The target is a Regulator of ribonuclease activity B domain-containing protein from Alphaproteobacteria.

Target sequence: MSLFEENAEILKSMKEDGSDLAPLRRVDFSQVFPSRASAESFASAAMKAGFDTAVEEVDRSEDPWDVTASKEMVSSAENVTAAEEKLGALAQASDGRSDGWGFMRV

Starting antibody Fv, with the heavy (H:) and light (L:) chains each numbered sequentially: VH: QVQLVESGGGVVQPGRSLRLSCAASGFTFWIRRMHWVRQAPGKGLEWVAVISRRGETTYSVDSVKGRFTISRDNSKNTLFLQMNSLRAEDTAVYYCAKGLFVFFYYDAMDVWGQGTTVTVSS VL: QSVLTQPPSVSAAPGQKVTISCSGSSSNIGQYYASWYQQLPGTAPKLLIYDNTRPASGIPDRFSGSKSGTSTTLGITGLQTGDEADYYCGTGKGPPHFYVFGGGTKLTVL

Backbone model:
């Protein structure tokens, strides 16, 4: 299953759970890193790519640095997949990896 | 029809290991975050761990860090908890629970199994 | 030593109203959605309320949730003897993905 197909299925499930997918909203993308330096390098690159970032250290034995990259978008399979692919490539370049995406329900 | 069934509990001595399983059915397992929650006899609920939908990242409570490993096999719709170096204070009923879809900072847990009992005693 | 503080017990007569409080902090309830769970004697917990105020599927109107600042409250009206149970609040704890339950409240219906 492609990343696009995966995200389309997730969005379908969210709609069935009662989410309204039509409006612009802040979508959050999670990435994890082995060090503060890697996380900060990713955060800088993601900001240049138009995302807001938040860097957090967590008490986890593997990859204890989380970065949330956020951007307002229509949460379509196309938009979410494009952003996840871009952020995933940036994360990989900084020794990190993607850990999914989501948004707050309101 | 959403159902979670835990197994693998038992009576073991301190320092030993157990592996808990949770068989899931009636929902699309691979898109949901999954949790383990425990409850010691006569005590409240204690959240233990969560795993991302792809199983790539995990988070756990400090008291089990380095001893317990949450994992999943999406091809078999199964969640696992590997419990090493068991201690008396790990004695509890262990529940698996399904996360609500979407909120990656935290999930409410909308479906729970009936639990499996782990007793750690000499 | 729960970071979310609930009264240990509450009681009321059938048909009455009760509220159960849950006090947290800016790092948990102040930032994240709160949920409420019911645990009937000898059973697994069941989700009652999520996203501060939303009833879970199949939950009757007499159960309600609210959130103010760093506290959340479960309201139960028209109490029935079948409501006798333990009730837990839950929410996220600090960034990111951690979860925490309150210490629990035993509701007795007299």
């Amino acid at each position: 299953m492609s990343l696009f197909e995966e995200n389309a299925e997730i969005l379908k499930s969210m709609k069935e759970d009662g989410s309204d997918l039509a409006p612009l909203r802040r979508v959050d993308f999670s990435q994890v890193f082995p060090s503060r330096a890697s996380a900060e390098s990713f955060a800088s690159a993601a900001m240049k790519a138009g995302f807001d970032t938040a860097v957090e250290e967590v008490d986890r034995s593997e990859d204890p640095w989380d970065v949330t990259a956020s951007k307002e978008m229509v949460s379509s399979a196309e938009n979410v997949t494009a952003a996840e692919e871009k952020l995933g490539a940036l994360a990989q370049a900084s020794d990190g990896r993607s850990d999914g995406w989501g948004f707050m329900r309101v | 029809q959403v159902q979670l069934v835990e197994s693998g509990g038992g009576v073991v001595q301190p320092g030993r290991s157990l592996r808990l399983s949770c068989a899931a059915s009636g929902f699309t397992f691979w898109i949901r975050r999954m949790h383990w929650v425990r409850q010691a006899p006569g005590k409240g609920l204690e959240w233990v761990a969560v795993i991302s939908r792809r199983g790539e990242t995990t988070y756990s409570v400090d008291s089990v860090k380095g001893r317990f490993t949450i994992s999943r096999d999406n091809s078999k719709n199964t969640l696992f908890l590997q419990m090493n170096s068991l201690r008396a204070e790990d004695t509890a009923v262990y529940y698996c629970a399904k996360g609500l879809f979407v909120f990656f900072y935290y999930d409410a847990m909308d479906v729970w199994g009936q639990g499996t009992t782990v007793t750690v005693s000499s | 030593q729960s970071v979310l503080t609930q009264p240990p017990s509450v009681s009321a007569a059938p048909g009455q109203k009760v509220t159960i409080s849950c006090s947290g902090s800016s790092s948990n309830i102040g930032q994240y959605y709160a949920s409420w769970y019911q645990q009937l004697p000898g059973t697994a917990p069941k989700l009652l309320i999520y996203d501060n105020t939303r009833p879970a599927s199949g939950i009757p109107d007499r159960f309600s949730g609210s959130k103010s600042g760093t506290s959340t409250t479960l309201g139960i009206t028209g109490l029935q003897t079948g409501d006798e149970a333990d009730y837990y609040c839950g929410t996220g704890k600090g960034p990111p993905h951690f979860y925490v339950f309150g210490g629990g409240t035993k509701l007795t219906v007299l």

All structures and binding outcomes here are computed predictions, not measurements.

The first mutant combines H:Phe103Tyr in CDR-H3 with L:Pro96His in CDR-L3. The phenylalanine rests against target Phe103, Met104 and Arg105, and the proline against target Val58. The calculation favors the pair, which becomes the running best. H:Tyr103 keeps only target Phe103, L:His96 grazes target Glu56, and H:Arg53 loses its salt bridge to target Glu6. The benefit may be indirect: H:Tyr59 gains a hydrogen bond to target Asp66, and L:Arg54 no longer sits near the like-charged target Arg105.

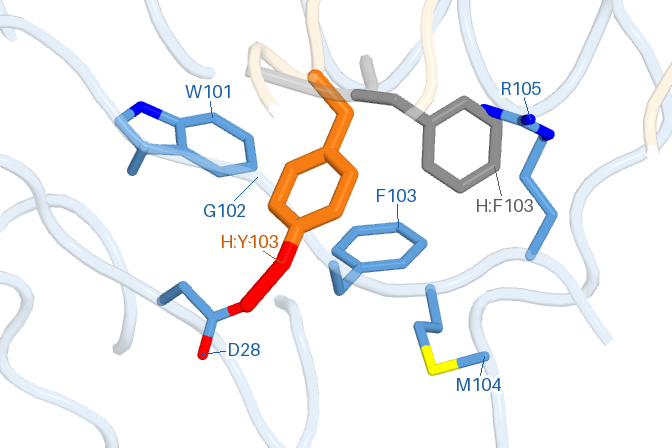
H:Phe103Tyr beside target Phe103, Met104 and Arg105, with the old side chain gray, the new one orange and target residues blue. Here and below, any dashes link polar atoms that lie close in one sampled model; some don't hold up in repeat predictions, and the text doesn't count them.

Next come H:Arg54Glu and H:Glu56Leu in CDR-H2. The arginine forms a salt bridge with target Glu6, while the glutamate has a backbone hydrogen bond to target Arg97 and lies near Asp99. This mutant is strongly disfavored. It cannot be placed reliably on the target, so there are no new contacts to read. Repulsion between H:Glu54 and the acidic surface is a plausible cause.

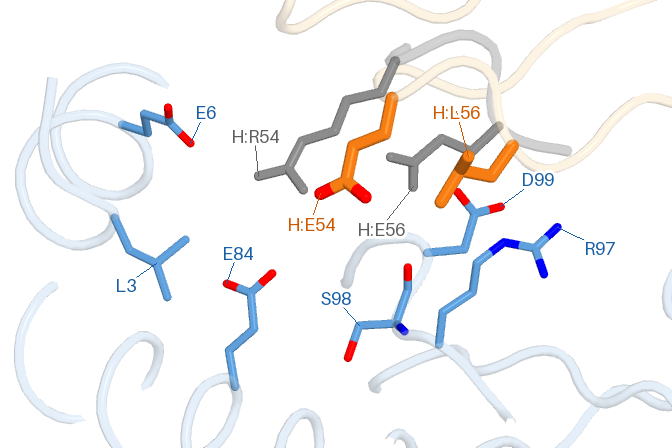
H:Arg54Glu and H:Glu56Leu with target Glu6, Glu84, Arg97 and Asp99.

In CDR-L2, L:Asp51Ala and L:Arg54Lys replace an aspartate paired with target Arg105 and an arginine that brushes target Val106. The calculation disfavors the change. Alanine has no lasting contact, and lysine only skims target Arg105. Losing the salt bridge probably outweighs the packing gained by CDR-H3 and CDR-L3.

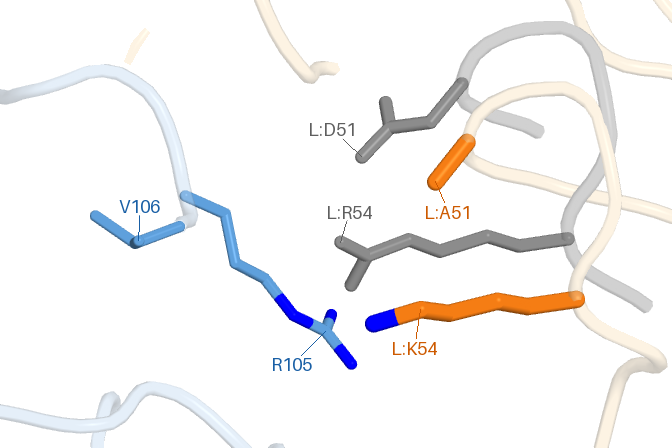
L:Asp51Ala and L:Arg54Lys with target Arg105 and Val106.

H:Arg54Lys with H:Glu56Leu again replaces the arginine bridging to target Glu6 and the glutamate beside target Arg97 and Asp99. Strongly favored by the calculation, this becomes the running best. H:Lys54 pairs with target Glu84 and lies against Asp99 and Gly100. H:Leu56 covers target Val32, Arg97 and Asp99, with a backbone hydrogen bond to the last, likely trading charge repulsion for nonpolar packing. The second mutant differs only at position 54, so lysine is clearly preferred to glutamate there.

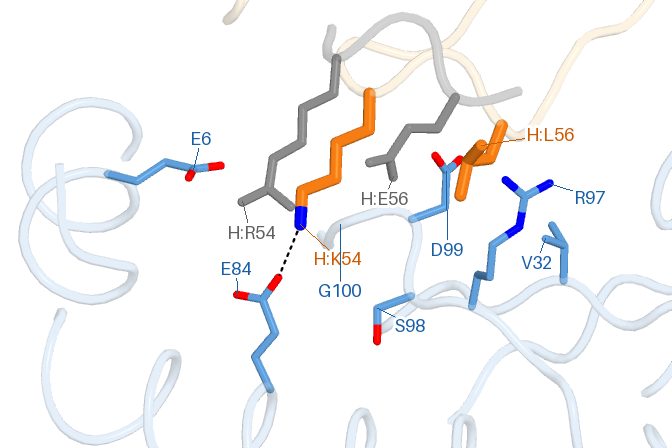
H:Arg54Lys and H:Glu56Leu among target Glu6, Val32, Glu84, Arg97 and Asp99.

H:Trp30Tyr and H:Phe101His shrink two aromatics: the CDR-H1 tryptophan on the target helix at Glu6, Glu9 and Ile10, and the CDR-H3 phenylalanine touching target Asp17 and Arg105. The pair is disfavored. H:Tyr30 keeps target Glu6 and hydrogen-bonds to Glu9 but loses Ile10, while H:His101 hardly reaches target Asp17. Reduced packing at either site could be responsible.

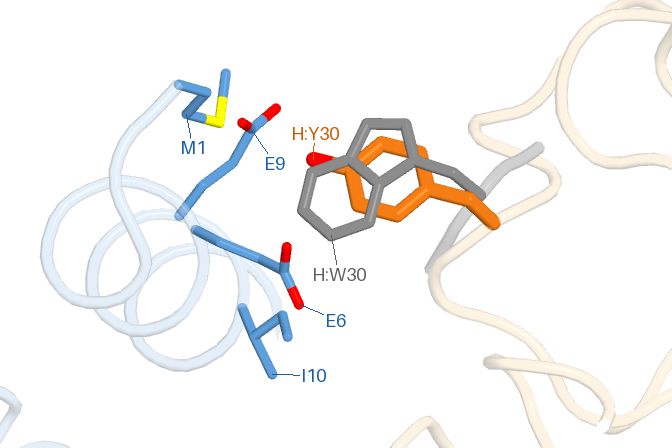
H:Trp30Tyr beside target Glu6, Glu9 and Ile10.

H:Tyr105Arg and L:Asp51Gly replace a CDR-H3 tyrosine in faint contact with target Asp28 and Thr68, and the aspartate paired with target Arg105. The calculation strongly disfavors this mutant. Neither new residue holds a contact, although L:Tyr50 picks up a hydrogen bond to target Arg105. The missing salt bridge is again a suspect, and an extra positive charge or a looser loop may add to the cost.

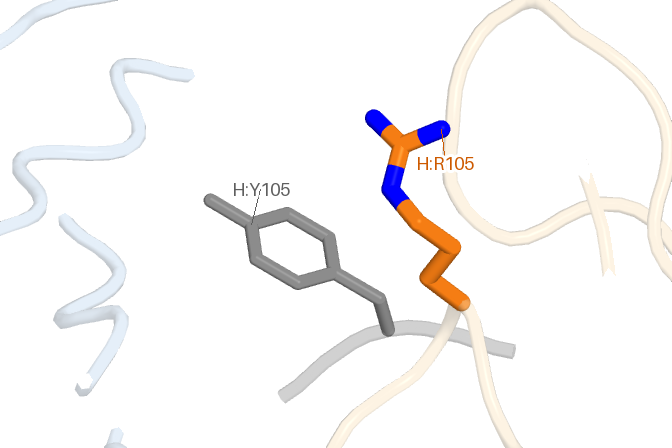
H:Tyr105Arg, with the old binder overlaid on the new pose and no target residue near enough to draw.

The next mutant carries H:Trp30Phe, H:Arg32Tyr and H:Phe104Leu. The tryptophan covers target Glu6, Glu9 and Ile10, the arginine bonds to target Ser13 and Asp17, and the CDR-H3 phenylalanine has no stable partner. Together they are disfavored. H:Phe30 loses target Ile10, and H:Tyr32 keeps the hydrogen bond to Ser13 without the salt bridge to Asp17. These losses on the helix may outweigh the new packing of H:Leu104 against target Asp28 and Gly102.

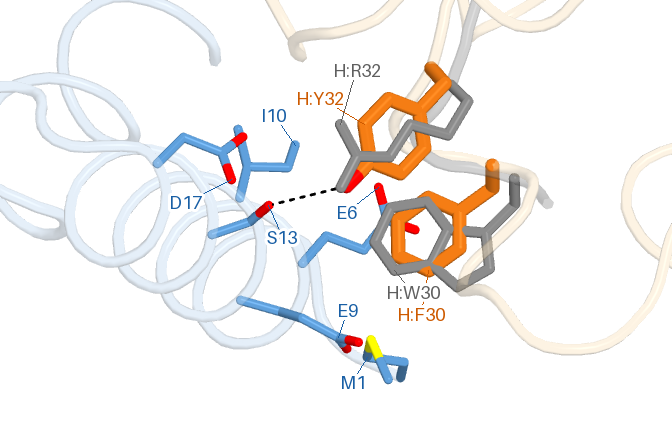
H:Trp30Phe and H:Arg32Tyr along target Glu6, Glu9, Ile10, Ser13 and Asp17.

H:Phe104Leu is then combined with H:Thr57Gly and H:Gly99Asp. Of the old residues, only the CDR-H2 threonine steadily engages the target, hydrogen-bonding to Asp99 through backbone and side chain. The calculation favors the set, and all three substitutions enter the running best. H:Gly57 retains the backbone bond, H:Leu104 leans on target Arg105, and H:Asp99 has no persistent contact. Glycine may let the loop settle more comfortably, but no substitution can be credited alone.

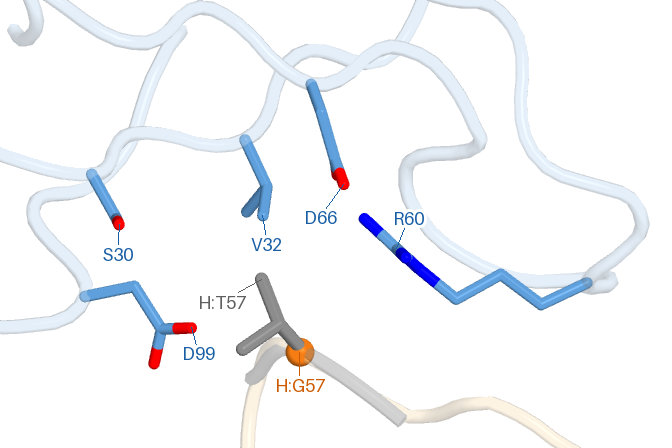
H:Thr57Gly near target Val32, Arg60 and Asp99.

H:Leu56Glu and L:Tyr33Glu introduce two acids. The leucine sits on target Val32, Arg97 and Asp99, and the CDR-L1 tyrosine touches target Arg105 and hydrogen-bonds to the Val106 backbone. This combination is disfavored by the calculation. H:Glu56 preserves the packing and gains a salt bridge to target Arg97, but lies close to Asp63, while L:Glu33 disengages. Either the repulsion or the lost tyrosine contacts could explain it.

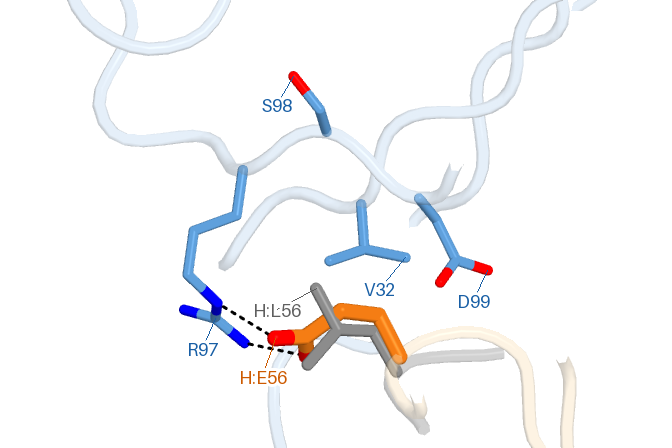
H:Leu56Glu against target Val32, Arg97 and Asp99.

H:Arg32His and H:Lys54Leu remove the arginine bonded to target Ser13 and Asp17 and the lysine paired with target Glu84. The calculation is essentially indifferent, and the running best stands. Histidine makes no lasting contact, and leucine touches only target Asp99. The contacts do not explain this tolerance, which suggests that neither salt bridge is essential.

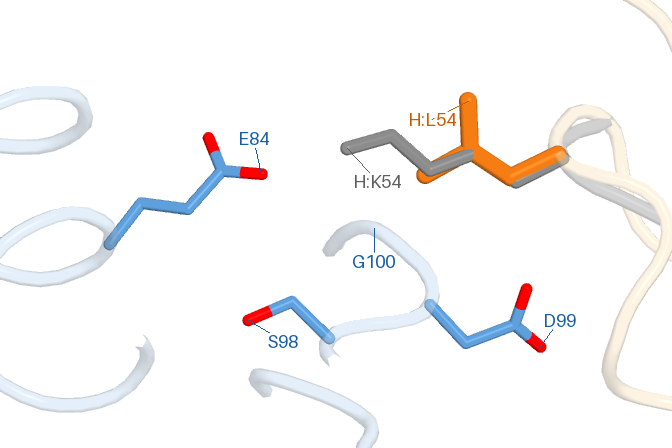
H:Lys54Leu near target Glu84, Asp99 and Gly100.

H:Leu56Lys and H:Gly57Asp put charges on neighbors that both make backbone hydrogen bonds to target Asp99, the leucine also covering Val32 and Arg97. The mutant is heavily disfavored. The pose shifts, both new residues engage target Arg97, and H:Asp57 sits against Asp99. H:Ser52 loses its bond to that aspartate, and H:Trp30 and H:Arg53 leave target Ile10. Acid facing acid plausibly drives the rearrangement.

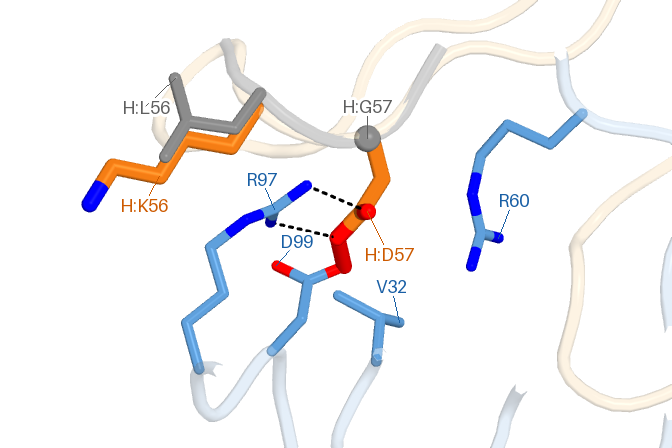
H:Leu56Lys and H:Gly57Asp near target Val32, Arg97 and Asp99, with the old binder overlaid on the new pose.

In H:Ser52His with H:Gly57Asp, both original residues hydrogen-bond to target Asp99. The calculation disfavors this pair by a wide margin. Histidine finds no stable partner, H:Asp57 crowds target Asp99, and H:Lys54 loses target Glu84, Asp99 and Gly100. Both mutants containing H:Asp57 point to repulsion, though both also lose the serine's bond, so the causes remain entangled.

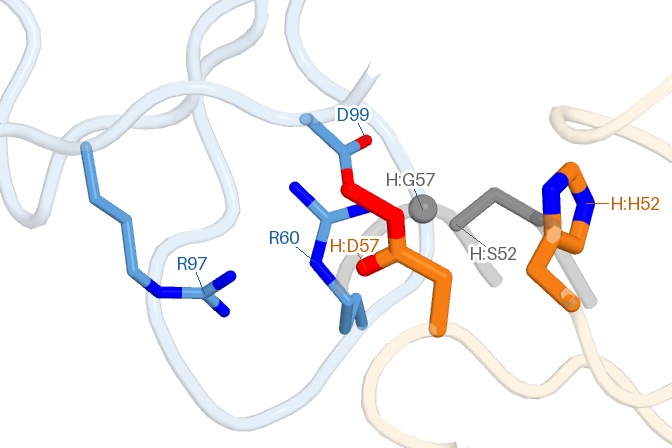
H:Ser52His and H:Gly57Asp with target Arg60, Arg97 and Asp99.

Also in CDR-H2 are H:Arg53Trp, H:Lys54Ile and H:Thr58Tyr. The arginine touches target Ile10 and bonds to the Trp101 backbone, the lysine pairs with target Glu84, and the threonine has a backbone bond to target Arg60. The trio is disfavored. Only packing remains: tryptophan on target Ile10 and Gly100, isoleucine on Asp99 and tyrosine on Arg60. Hydrophobic bulk seems a poor replacement for these polar interactions.

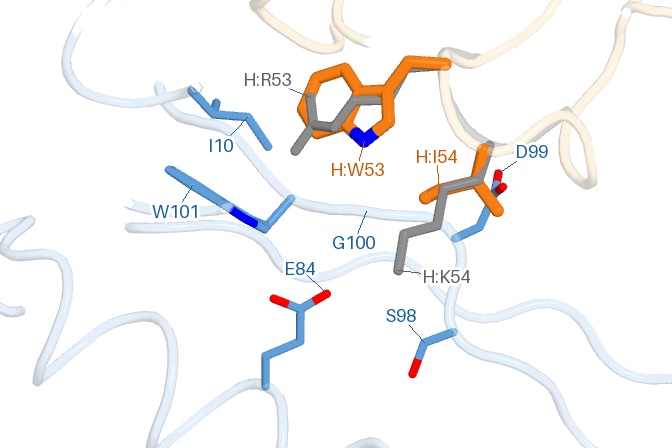
H:Arg53Trp and H:Lys54Ile among target Ile10, Glu84, Asp99 and Trp101.

H:Phe101Gln and H:Val102Arg make CDR-H3 more polar where phenylalanine meets target Asp17 and Arg105 and valine meets target Met14. Neither favored nor disfavored, they are not carried forward. H:Gln101 grazes target Met14, while H:Arg102 lies against Asp17, makes a backbone bond to Ser19 and approaches the like-charged Arg105. A new backbone pairing between H:Leu104 and target Phe103 may offset H:Tyr105 letting go of target Asp28.

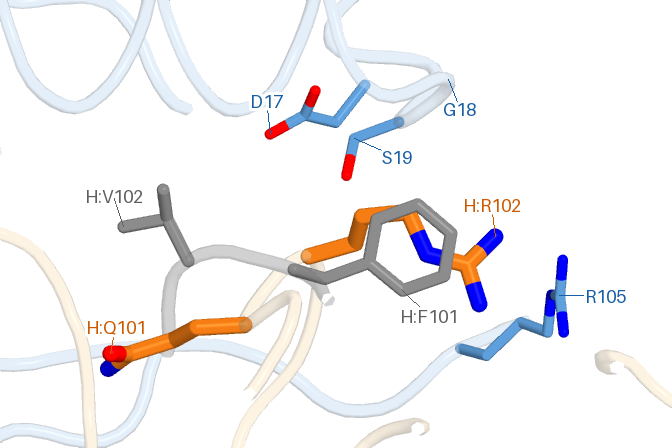
H:Phe101Gln and H:Val102Arg near target Asp17, Ser19 and Arg105, with the old binder overlaid on the new pose.

Another mutant joins H:Arg53Val, H:Lys54Gln and H:Tyr103Ser. The arginine contacts target Ile10 and Trp101, and the lysine target Glu84, Asp99 and Gly100. The tyrosine by now hydrogen-bonds to target Ser30 and rests on Trp101 and Gly102. The calculation disfavors the combination. Valine loses contact, glutamine keeps only target Asp99, and serine just brushes target Phe103 and Arg105. Since an earlier mutant tolerates losing the lysine, the shorter side chains at 53 and 103 are the likelier causes.

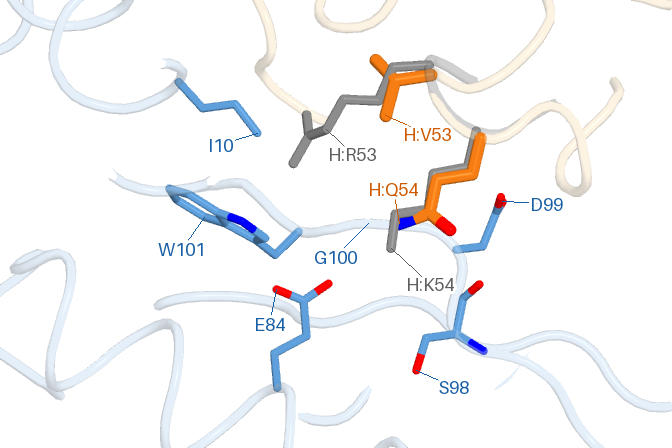
H:Arg53Val and H:Lys54Gln with target Ile10, Glu84, Asp99 and Trp101.

H:Leu56Phe, H:Thr58Glu and H:Phe101Trp enlarge the leucine on target Val32, Arg97 and Asp99, the threonine at target Arg60, and the phenylalanine at target Asp17 and Arg105. The calculation shows no clear preference, leaving the running best unchanged. H:Phe56 reproduces the leucine's contacts, H:Glu58 leans on target Arg60, and H:Trp101 spans target Met14, Phe103 and Arg105, bonding to the Phe103 backbone. Those gains may be canceled by lost hydrogen bonds to target Arg60 and Asp28.

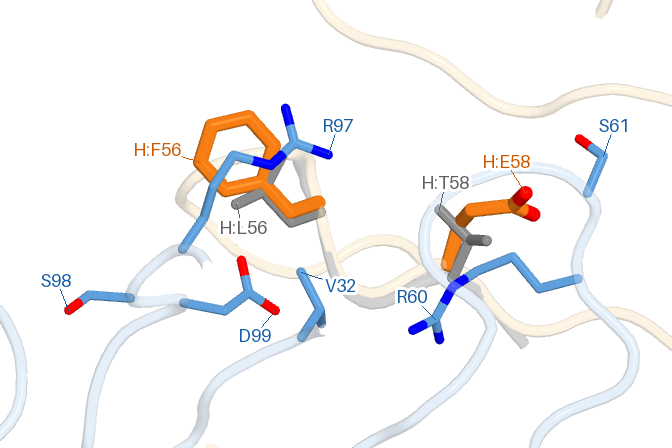
H:Leu56Phe and H:Thr58Glu beside target Val32, Arg60, Arg97 and Asp99.

H:Arg32Tyr and H:Tyr103Pro replace the arginine at target Ser13 and Asp17 and the tyrosine at target Ser30, Trp101 and Gly102. The result is about level with the running best, which is retained. H:Tyr32 only skims the arginine's partners, and H:Pro103 settles against target Met14. Proline may compensate through this packing or by stiffening the loop, so an aromatic at 103 appears optional.

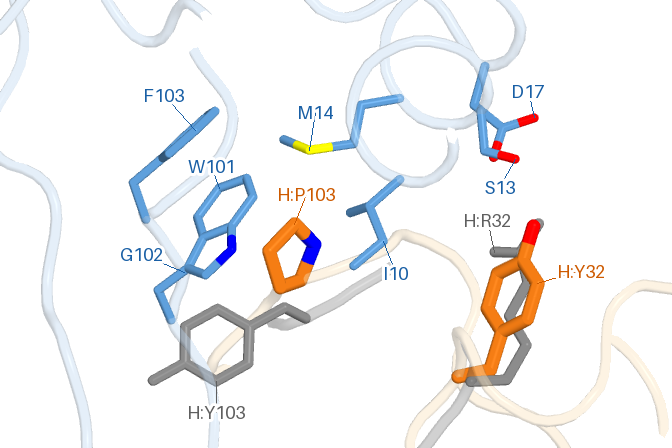
H:Arg32Tyr and H:Tyr103Pro with target Ser13, Met14, Asp17 and Trp101.

The best design overall is the eighth mutant, strongly favored over the start and with a confidently predicted interface. It carries H:Arg54Lys, H:Glu56Leu, H:Thr57Gly, H:Gly99Asp, H:Phe103Tyr, H:Phe104Leu and L:Pro96His.

Its sequence: VH: QVQLVESGGGVVQPGRSLRLSCAASGFTFWIRRMHWVRQAPGKGLEWVAVISRKGLGTYSVDSVKGRFTISRDNSKNTLFLQMNSLRAEDTAVYYCAKDLFVYLYYDAMDVWGQGTTVTVSS VL: QSVLTQPPSVSAAPGQKVTISCSGSSSNIGQYYASWYQQLPGTAPKLLIYDNTRPASGIPDRFSGSKSGTSTTLGITGLQTGDEADYYCGTGKGPHHFYVFGGGTKLTVL

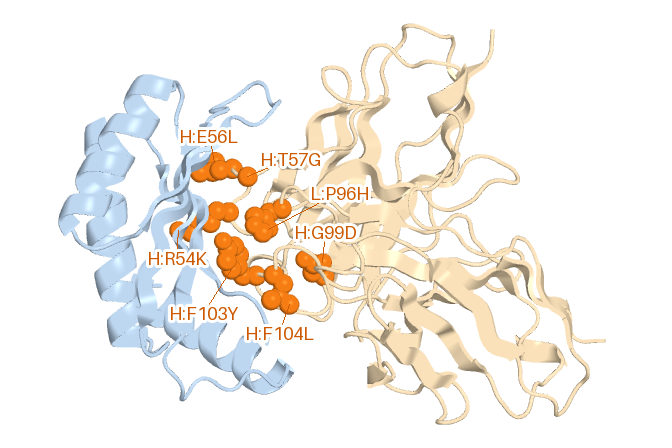
The final complex, with the target pale blue, the binder pale orange and side chains that differ from the start as orange spheres.

Against this target, the predictions chiefly favor a CDR-H2 fitted closely around target Asp99. That means a small hydrogen-bonding residue like H:Ser52, a hydrophobic one like H:Leu56 or H:Phe56 over target Val32 and Arg97, and a small uncharged one like H:Gly57. H:Arg53 supplies the reach to target Ile10 and the Trp101 backbone. H:Lys54 suits target Glu84, although leucine is tolerated in one combination.

Around that core, the predictions favor the broad ring of H:Trp30 on the helix at target Ile10, and the acidic L:Asp51 and aromatic L:Tyr33 at target Arg105. Heavy-chain positions 32 and 101 to 103 are more permissive, apparently when other contacts can compensate.

The predictions argue against acids at heavy-chain positions 54 and 57, bulk at 52, smaller rings at 30, and removing the light-chain acid that pairs with target Arg105. Because every mutant combines substitutions, most of these preferences are inferences, and lysine over glutamate at heavy-chain position 54 has the most direct support.